Editing a minibinder against 4-hydroxybenzoyl-CoA thioesterase

The target is a bacterial 4-hydroxybenzoyl-CoA thioesterase: MEADSARGAPAPQRQHFTRFVSISSRWMDNDVYGHINNVVYYSFFDTAVNGLMLEAELLDPKEGPVIALVVETQCTYRRSLSFPELIEVGVRVAHLGTTSIRYEIGVFAAGSADCAANGQFVHVYVDAVTRRPAPIPPACRAFLDGLRGPSST

The starting binder is: SPSRYSIEAAVEQNGRIVAVPPGITDSDELVRHVREIVRDMPGEFQIELELKDGSGRVLKSEFRLVDPDTLQEGLELLKEVHNEYLRFIEENR

In silico complex, binder last:
């Protein structure tokens, strides 16, 4: 039943995303109303994307000549999550440009099919010293290309 | 009928937040306010837009990092998102 069709576009399902990252929620993530504060969801996006790059050995925060800056974050909040829930973050690359990447992100409680929040996250690769836009490194591009959807989950 | 939604916009630089006046329903007016706020801001700043329901719960949000060289592109995005939020409100009256 389409009980919330008036809320705009339907929530993405888990199979929309190519990779998932688990994040433990923390006591301090809850605001005074007992729910994870909306700004914390941005940290889930950031942690998930950078965590995938670290796991793939494609991010060197200390020595890398090219770094990714976050230039845009967008989120739709559909239902609240709370500590101590385990958070599962789905990641998909929606657009892969010369210097920029647009990710699609979905935030789920572990074991839930219902997307609690979803959004977009945009990186621009820049020279680490000058901060001018720089091409996405080839190894990063190859990895990111593998995160395009649609894919099975 | 009275709106059960609100749109809030702000500019943030170095921890300082300057809110745009509430109740703007014309996206060009919103852009004009933001342009005036940032007119003398050197360096980078963030433009923030939030759609809230009547209880103050954030339903949608947008952050964009902007500097003087990308200001026009940032304002165009702000206008697009503001119009999207206005359409959401109209569809959910």
């Amino acid at each position: 039943m389409e009980a919330d069709s008036a809320r705009g576009a339907p929530a993405p399902q888990r199979q929309h995303f190519t990779r998932f990252v688990s994040i433990s929620s923390r006591w301090m993530d809850n605001d005074v109303y007992g729910h994870i504060n909306n700004v914390v969801y941005y940290s889930f996006f950031d942690t998930a994307v950078n965590g995938l790059m670290l796991e793939a050995e494609l991010l060197d925060p200390k020595e890398g000549p090219v770094i990714a800056l976050v230039v845009e974050t967008q989120c739709t909040y559909r239902r609240s999550l709370s500590f101590p829930e385990l958070i599962e973050v789905g990641v998909r690359v929606a657009h892969l440009g010369t210097t920029s990447i647009r990710y699609e992100i979905g935030v789920f409680a572990a074991g839930s099919a219902d997307c609690a929040a979803n959004g977009q996250f945009v990186h621009v690769y820049v020279d680490a010293v000058t901060r001018r836009p720089a091409p996405i490194p080839p190894a990063c591009r190859a990895f990111l290309d593998g995160l395009r959807g649609p894919s099975s989950t | 009928s009275p709106s059960r939604y609100s749109i809030e916009a702000a500019v943030e630089q170095n921890g300082r937040i300057v809110a745009v006046p509430p109740g703007i329903t014309d996206s060009d007016e919103l852009v004009r306010h933001v342009r005036e706020i940032v007119r003398d801001m050197p360096g980078e700043f963030q433009i923030e837009l939030e759609l809230k329901d009547g209880s103050g719960r954030v339903l949608k949000s947008e952050f964009r990092l902007v500097d003087p060289d990308t200001l026009q592109e940032g304002l165009e995005l702000l206008k697009e998102v503001h119009n999207e939020y206005l359409r959401f409100i109209e569809e959910n009256r």

Every structure and every effect on binding described here comes from computed models of the complex, not from measurement.

Binder K60, on strand 4, lies against target T76 and hydrogen bonds to it. Might the K60->F variant be expected to bind the target more poorly?

Result: Yes, far poorer binding is expected, and the model cannot place the binder reliably. Phenylalanine's side chain cannot hydrogen bond to threonine, which may be part of the cost. The starting binder remains the template, the best design so far, on which each step builds.

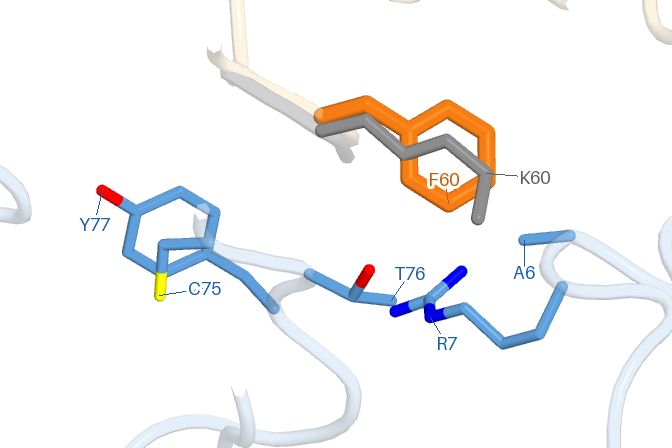
K60->F with target A6, R7, C75, T76 and Y77, showing the old side chain in gray, the new one in orange and target residues in blue. Dashes in these pictures mark polar contacts in a single prediction; only those that persist from model to model count as bonds in the text.

Next along the strand, binder S61 hydrogen bonds to target Y42 and Y77, rests against Y77 and pairs its backbone with that of C75. Does S61->F weaken the interaction?

Result: Yes, the predicted interaction weakens greatly, and no dependable binding arrangement emerges. A phenyl ring probably crowds the tyrosines, and it lacks serine's hydroxyl.

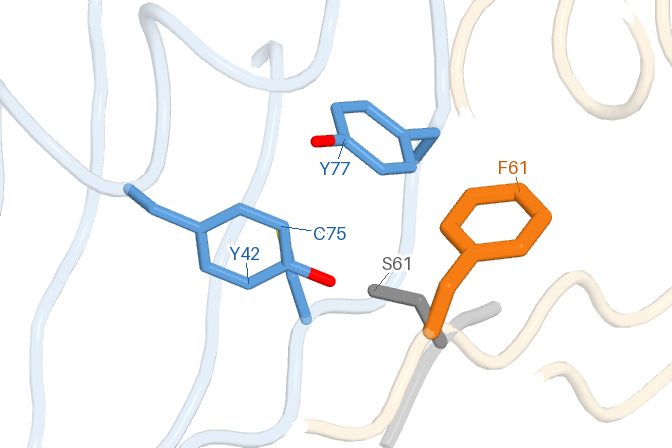
S61->F with target Y42, C75 and Y77.

Binder V58, in the loop before strand 4, touches target N38 and Y77. Does V58->R give better affinity than the template has?

Result: No, predicted affinity is much poorer. The binder's position becomes uncertain, so it is only an inference that long, charged arginine fits badly where compact valine sits.

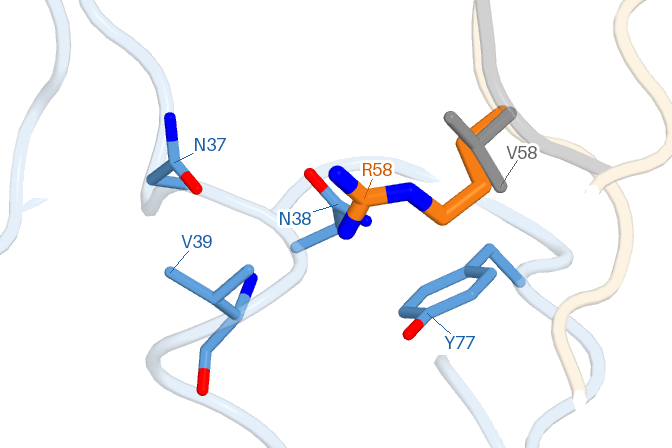
V58->R, laid onto the earlier design's pose, with target N37, N38, V39 and Y77.

On binder helix 2, F88 leans on target R7. Might the F88->W variant be expected to bind more poorly?

Result: No; predicted binding is similar. The tryptophan lies against target D4 instead, apparently trading one contact near the target's N-terminus for another of like value. The template keeps F88.

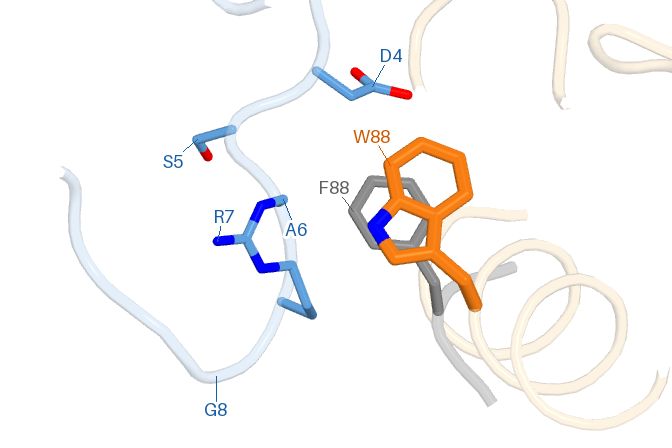
F88->W with target D4, S5, A6, R7 and G8.

This step returns to binder S61, the hydrogen-bonding partner of target Y42 and Y77. Does S61->I weaken the interaction?

Result: Yes, it is predicted to weaken severely, leaving no trustworthy placement of the binder. Isoleucine is smaller than phenylalanine, but it too adds bulk and removes the hydroxyl, and either change could be responsible.

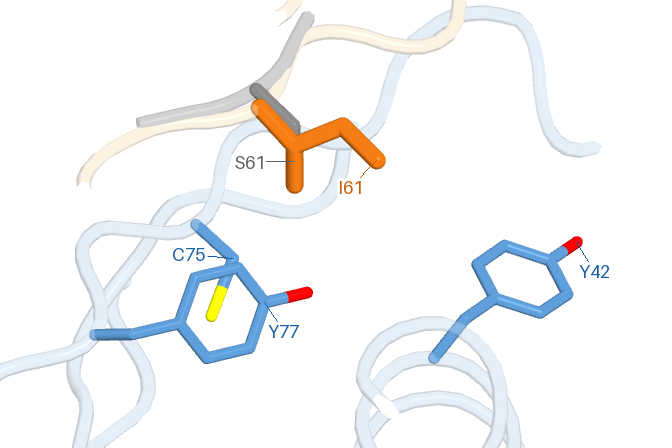
S61->I with target Y42, C75 and Y77.

Binder L59, on strand 4, forms a backbone-to-backbone hydrogen bond with target Y77. Does L59->H improve on the template's affinity?

Result: No, computed affinity is far poorer, and the model is unsure where the binder sits. The backbone contact does not explain this, since histidine could make it too. Leucine may help hold the binder's own strand in place.

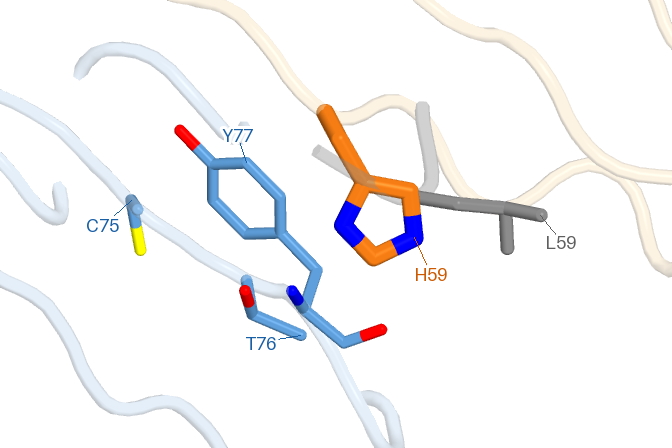
L59->H, laid onto the earlier design's pose, with target C75, T76 and Y77.

Binder F63, also on strand 4, rests against target Y42 while its backbone pairs with that of T73. Might the F63->Q variant be expected to bind more poorly?

Result: No; it is expected to bind better, and Q63 enters the template. Glutamine keeps the same contacts, while binder F88 leaves target R7, so the contacts do not account for the gain. A flexible, polar side chain may simply suit the surroundings of target Y42 better.

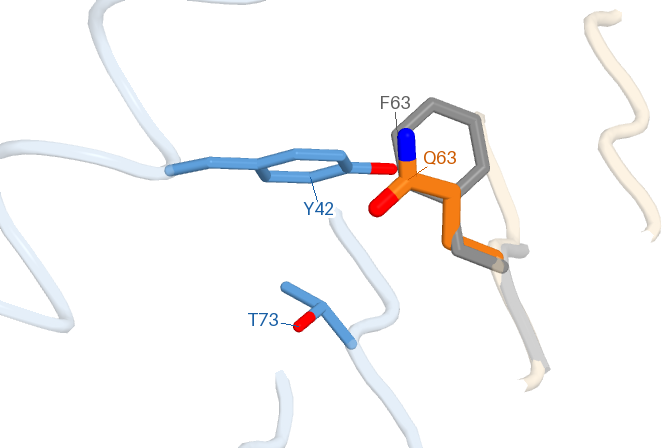
F63->Q with target Y42 and T73.

Binder L65, on strand 4, touches target V71 and pairs with its backbone, while binder E91, on helix 2, only grazes target A6 and R7. Do L65->W and E91->D together weaken the interaction?

Result: Yes, the modelled interaction weakens, and neither edit is kept. Binder W65 retains the backbone bond and spreads over target V70, V71, E72 and T73, while binder D91 makes no lasting contact. Broader contact need not mean a better fit, though this step alone cannot separate the edits.

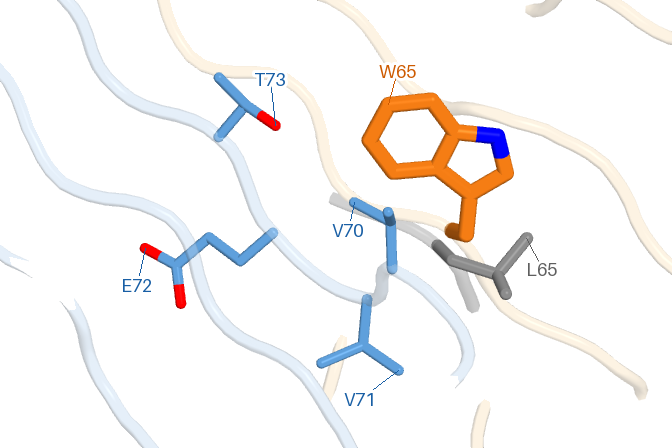
L65->W with target V70, V71, E72 and T73.

Binder S61 still hydrogen bonds to target Y42 and Y77 and to the backbone of C75. Does S61->R give better affinity than the template has?

Result: No, much poorer affinity is predicted. Arginine keeps the pairing with target C75, lies against Y42 and bonds to it through its own backbone, but loses Y77. Binder K60 gains a hydrogen bond to target T76 without making up the loss. Polarity alone seems insufficient in a side chain this large.

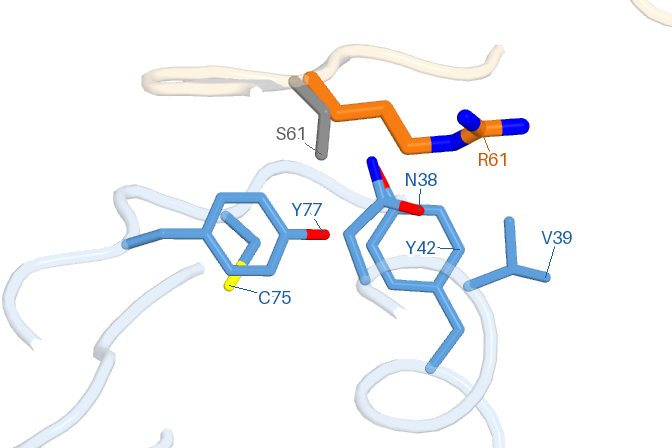
S61->R with target N38, V39, Y42, C75 and Y77.

From helix 2, binder L77 touches the acidic target residue E72. Might the L77->H variant be expected to bind more poorly?

Result: No; similar binding is expected. Histidine hydrogen bonds to target E72 and binder R57 bonds to target S80, but binder R64 no longer lies against E72. These changes may roughly cancel, and the template is unchanged.

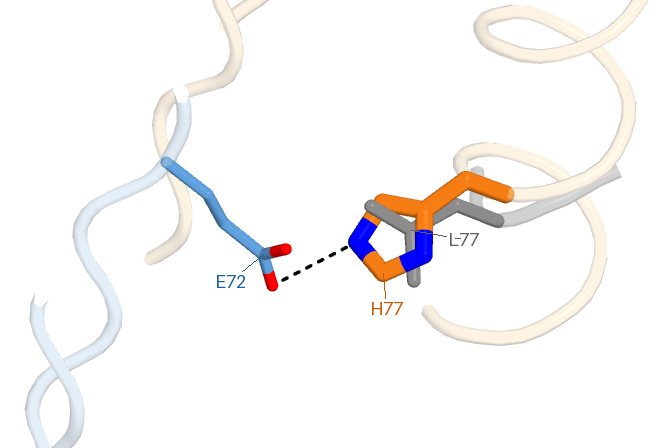
L77->H with target E72.

Binder loop residue R57 just brushes target R78, R79 and S80. Does reversing its charge with R57->D weaken the interaction?

Result: No, the predicted interaction is essentially unaffected. Aspartate finds no stable partner despite the target's nearby arginines, suggesting that this position is too loosely engaged for its charge to matter much. The template keeps R57.

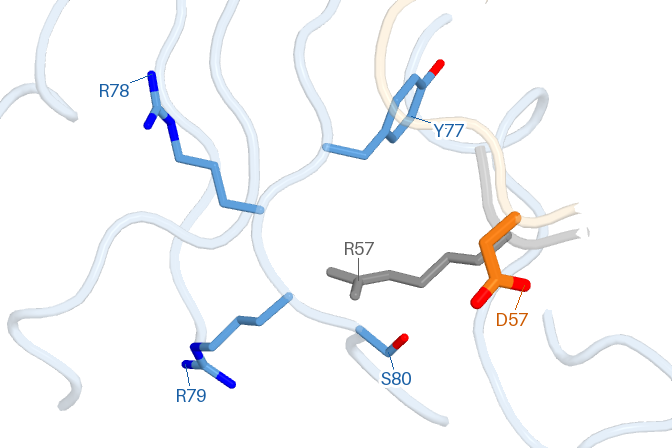
R57->D with target Y77, R78, R79 and S80.

Back on strand 4, binder S61 contacts target Y42, C75 and Y77. Does S61->V improve on the template's affinity?

Result: No, predicted affinity is poorer. Valine keeps only the backbone pairing with target C75. Binder K60 and N92 gain hydrogen bonds to target T76 and R7 respectively, and binder V58 loses target N38. The drop is milder than with phenylalanine, isoleucine or arginine, consistent with a site that favors both small size and a hydroxyl.

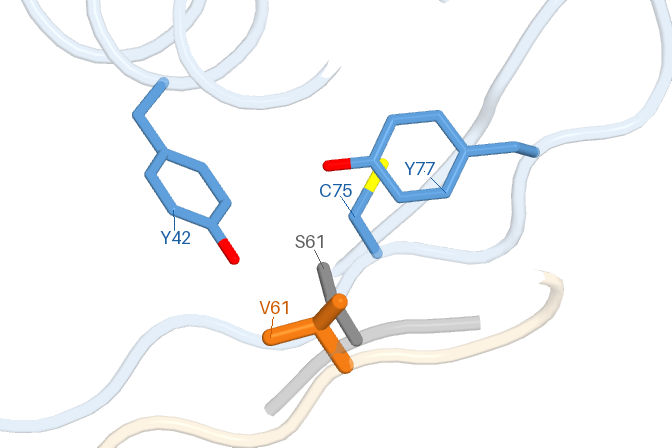
S61->V with target Y42, C75 and Y77.

In the template, binder V58 still nestles against target N38 and Y77. Might the V58->Q variant be expected to bind more poorly?

Result: Yes, poorer binding is expected. Glutamine touches the same residues, and binder K60 and F88 both come to rest on target R7, so lost contacts are not the explanation. Taken with V58->R, this suggests a preference for a compact, nonpolar side chain.

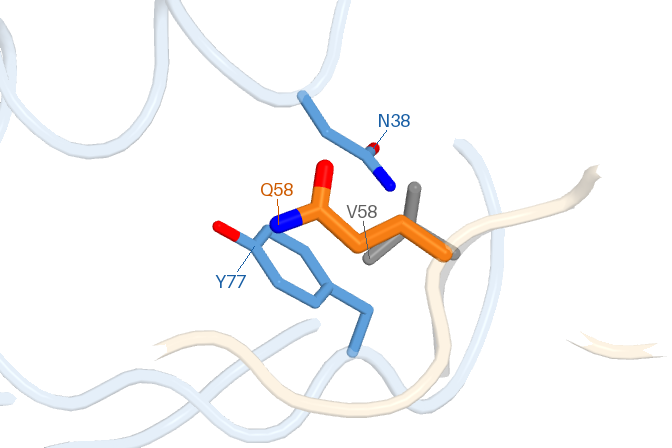
V58->Q with target N38 and Y77.

Binder E91 has only glancing contact with target A6 and R7. Does E91->D on its own weaken the interaction?

Result: No, the computed interaction is essentially unaffected, and the template keeps E91. Aspartate merely skims target R7. This points to L65->W as the likely cause of the earlier paired loss, perhaps because tryptophan is too bulky to sit comfortably by target V71.

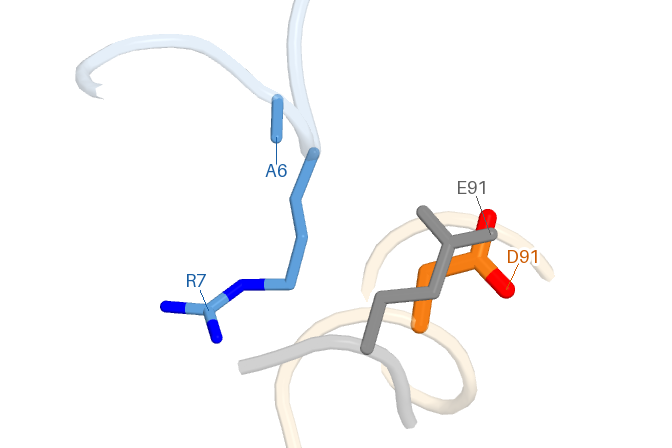
E91->D with target A6 and R7.

At the same position beside target A6 and R7, the binder edit E91->Q removes the charge but keeps the length. Does it give better affinity than the template has?

Result: No, predicted affinity is about equal, and the edit is not kept. Glutamine makes no persistent target contact, so neither length nor charge seems to count for much here.

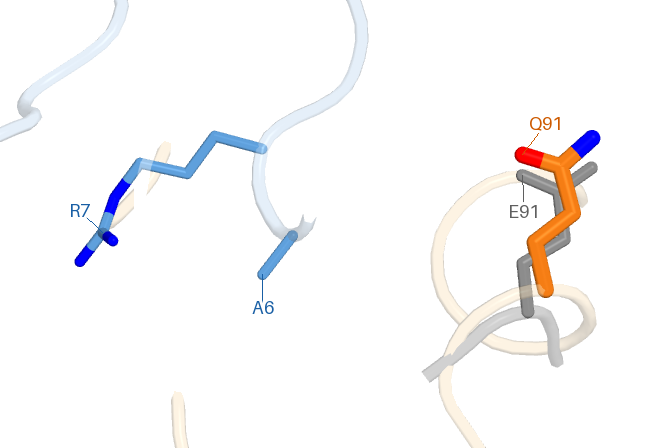
E91->Q with target A6 and R7.

On helix 2, binder Q72 has no regular contact with the target, while binder L77 lies against target E72. Might a variant with both Q72->D and L77->R be expected to bind more poorly?

Result: No; better binding is predicted, and both edits join the template. Binder R77 forms a salt bridge with target E72, while binder D72 stays unengaged. Binder K60 gains a hydrogen bond to target T76, and binder R64 loses its close packing with target E72. The new charge pair is a plausible cause, offering more than histidine's hydrogen bond does, but neither edit is tested alone.

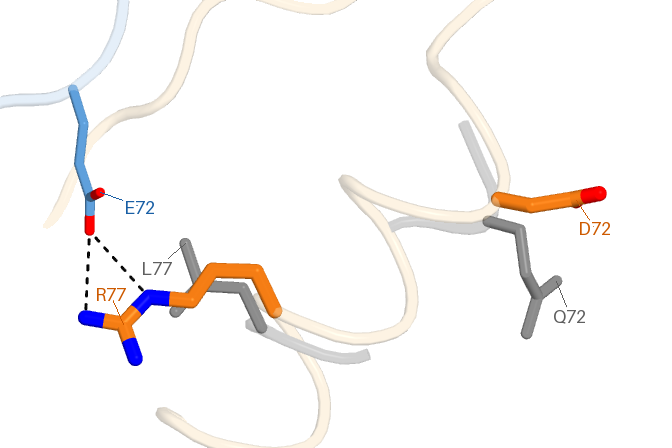
L77->R and Q72->D with target E72.

Binder loop residue E44 forms a salt bridge with target R131. Does shortening it with E44->D weaken the interaction?

Result: No, the modelled interaction is about the same. Aspartate no longer holds target R131, and binder E62 eases off target E72. This salt bridge seems to contribute little, as is common for charge pairs exposed to water. The template keeps E44.

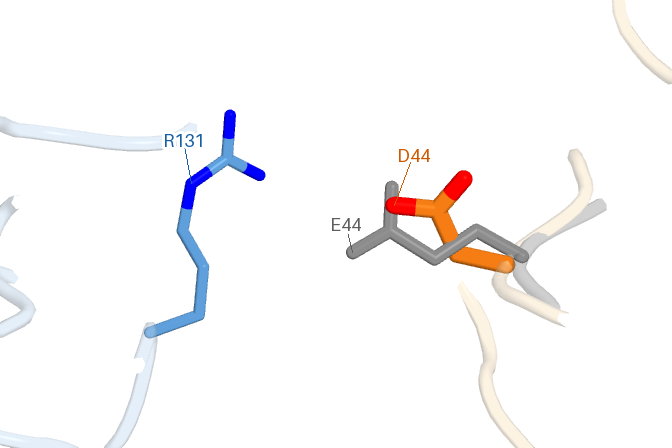
E44->D with target R131.

On strand 4, binder E62 presses against target E72, placing negative charges close together. Does E62->W give better affinity than the template has?

Result: Yes, predicted affinity is better, and W62 is carried forward. Tryptophan hydrogen bonds to target E72 and lies across E72 and Q74. Binder K60 and R64 settle against target T76 and V71 respectively, while target N38 loses its hydrogen bond with binder E50 and its contact with binder V58. Relief of charge repulsion and the broad indole ring probably both help.

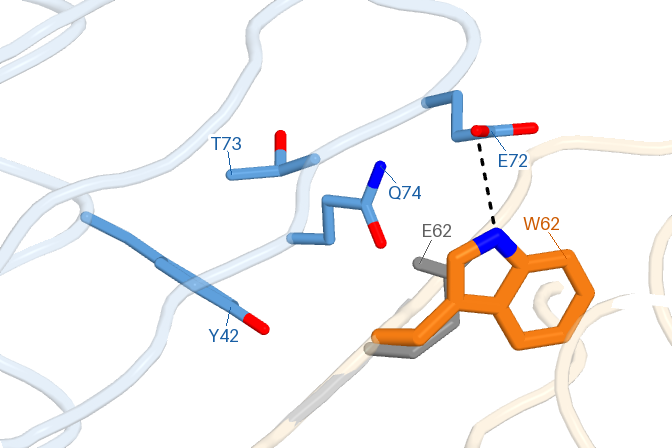
E62->W with target Y42, E72, T73 and Q74.

The best design of the series carries E62->W, F63->Q, Q72->D and L77->R, and is predicted to bind far better than the starting binder, with a confidently modelled interface.

Its sequence is: SPSRYSIEAAVEQNGRIVAVPPGITDSDELVRHVREIVRDMPGEFQIELELKDGSGRVLKSWQRLVDPDTLDEGLERLKEVHNEYLRFIEENR

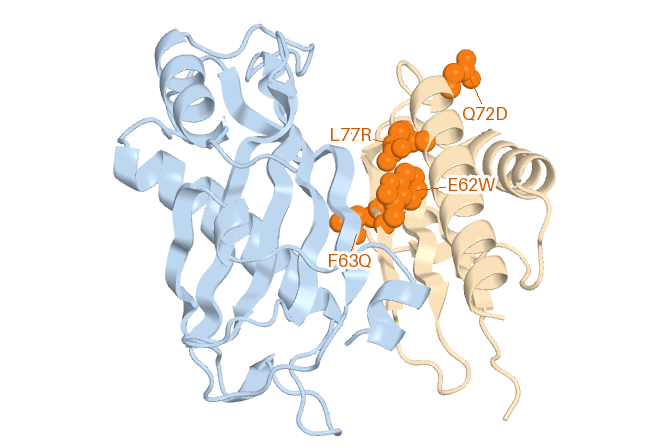
The whole final complex, with the target in pale blue, the binder in pale orange and side chains that differ from the start as orange spheres.

Against this target, the predictions favor a binder strand that pairs with the target's own, joining the backbones of binder positions 59, 61, 63 and 65 to target Y77, C75, T73 and V71. Binder position 61 is best served by serine, whose small size and hydroxyl appear to suit target Y42 and Y77. Nearby on the binder, the preferred residues are compact valine at 58, leucine at 59 and 65, lysine at 60 to hydrogen bond with target T76, and glutamine over phenylalanine at 63.

The predictions also favor surrounding target E72 with positive charges and hydrogen bond donors, here binder R64, R77 and W62. They argue against an acid at binder position 62, longer polar side chains at 58, anything larger than serine at 61, and aromatic rings at 59, 60 and probably 65. The edits tried at binder positions 44, 57, 88 and 91 make little difference to predicted binding on their own.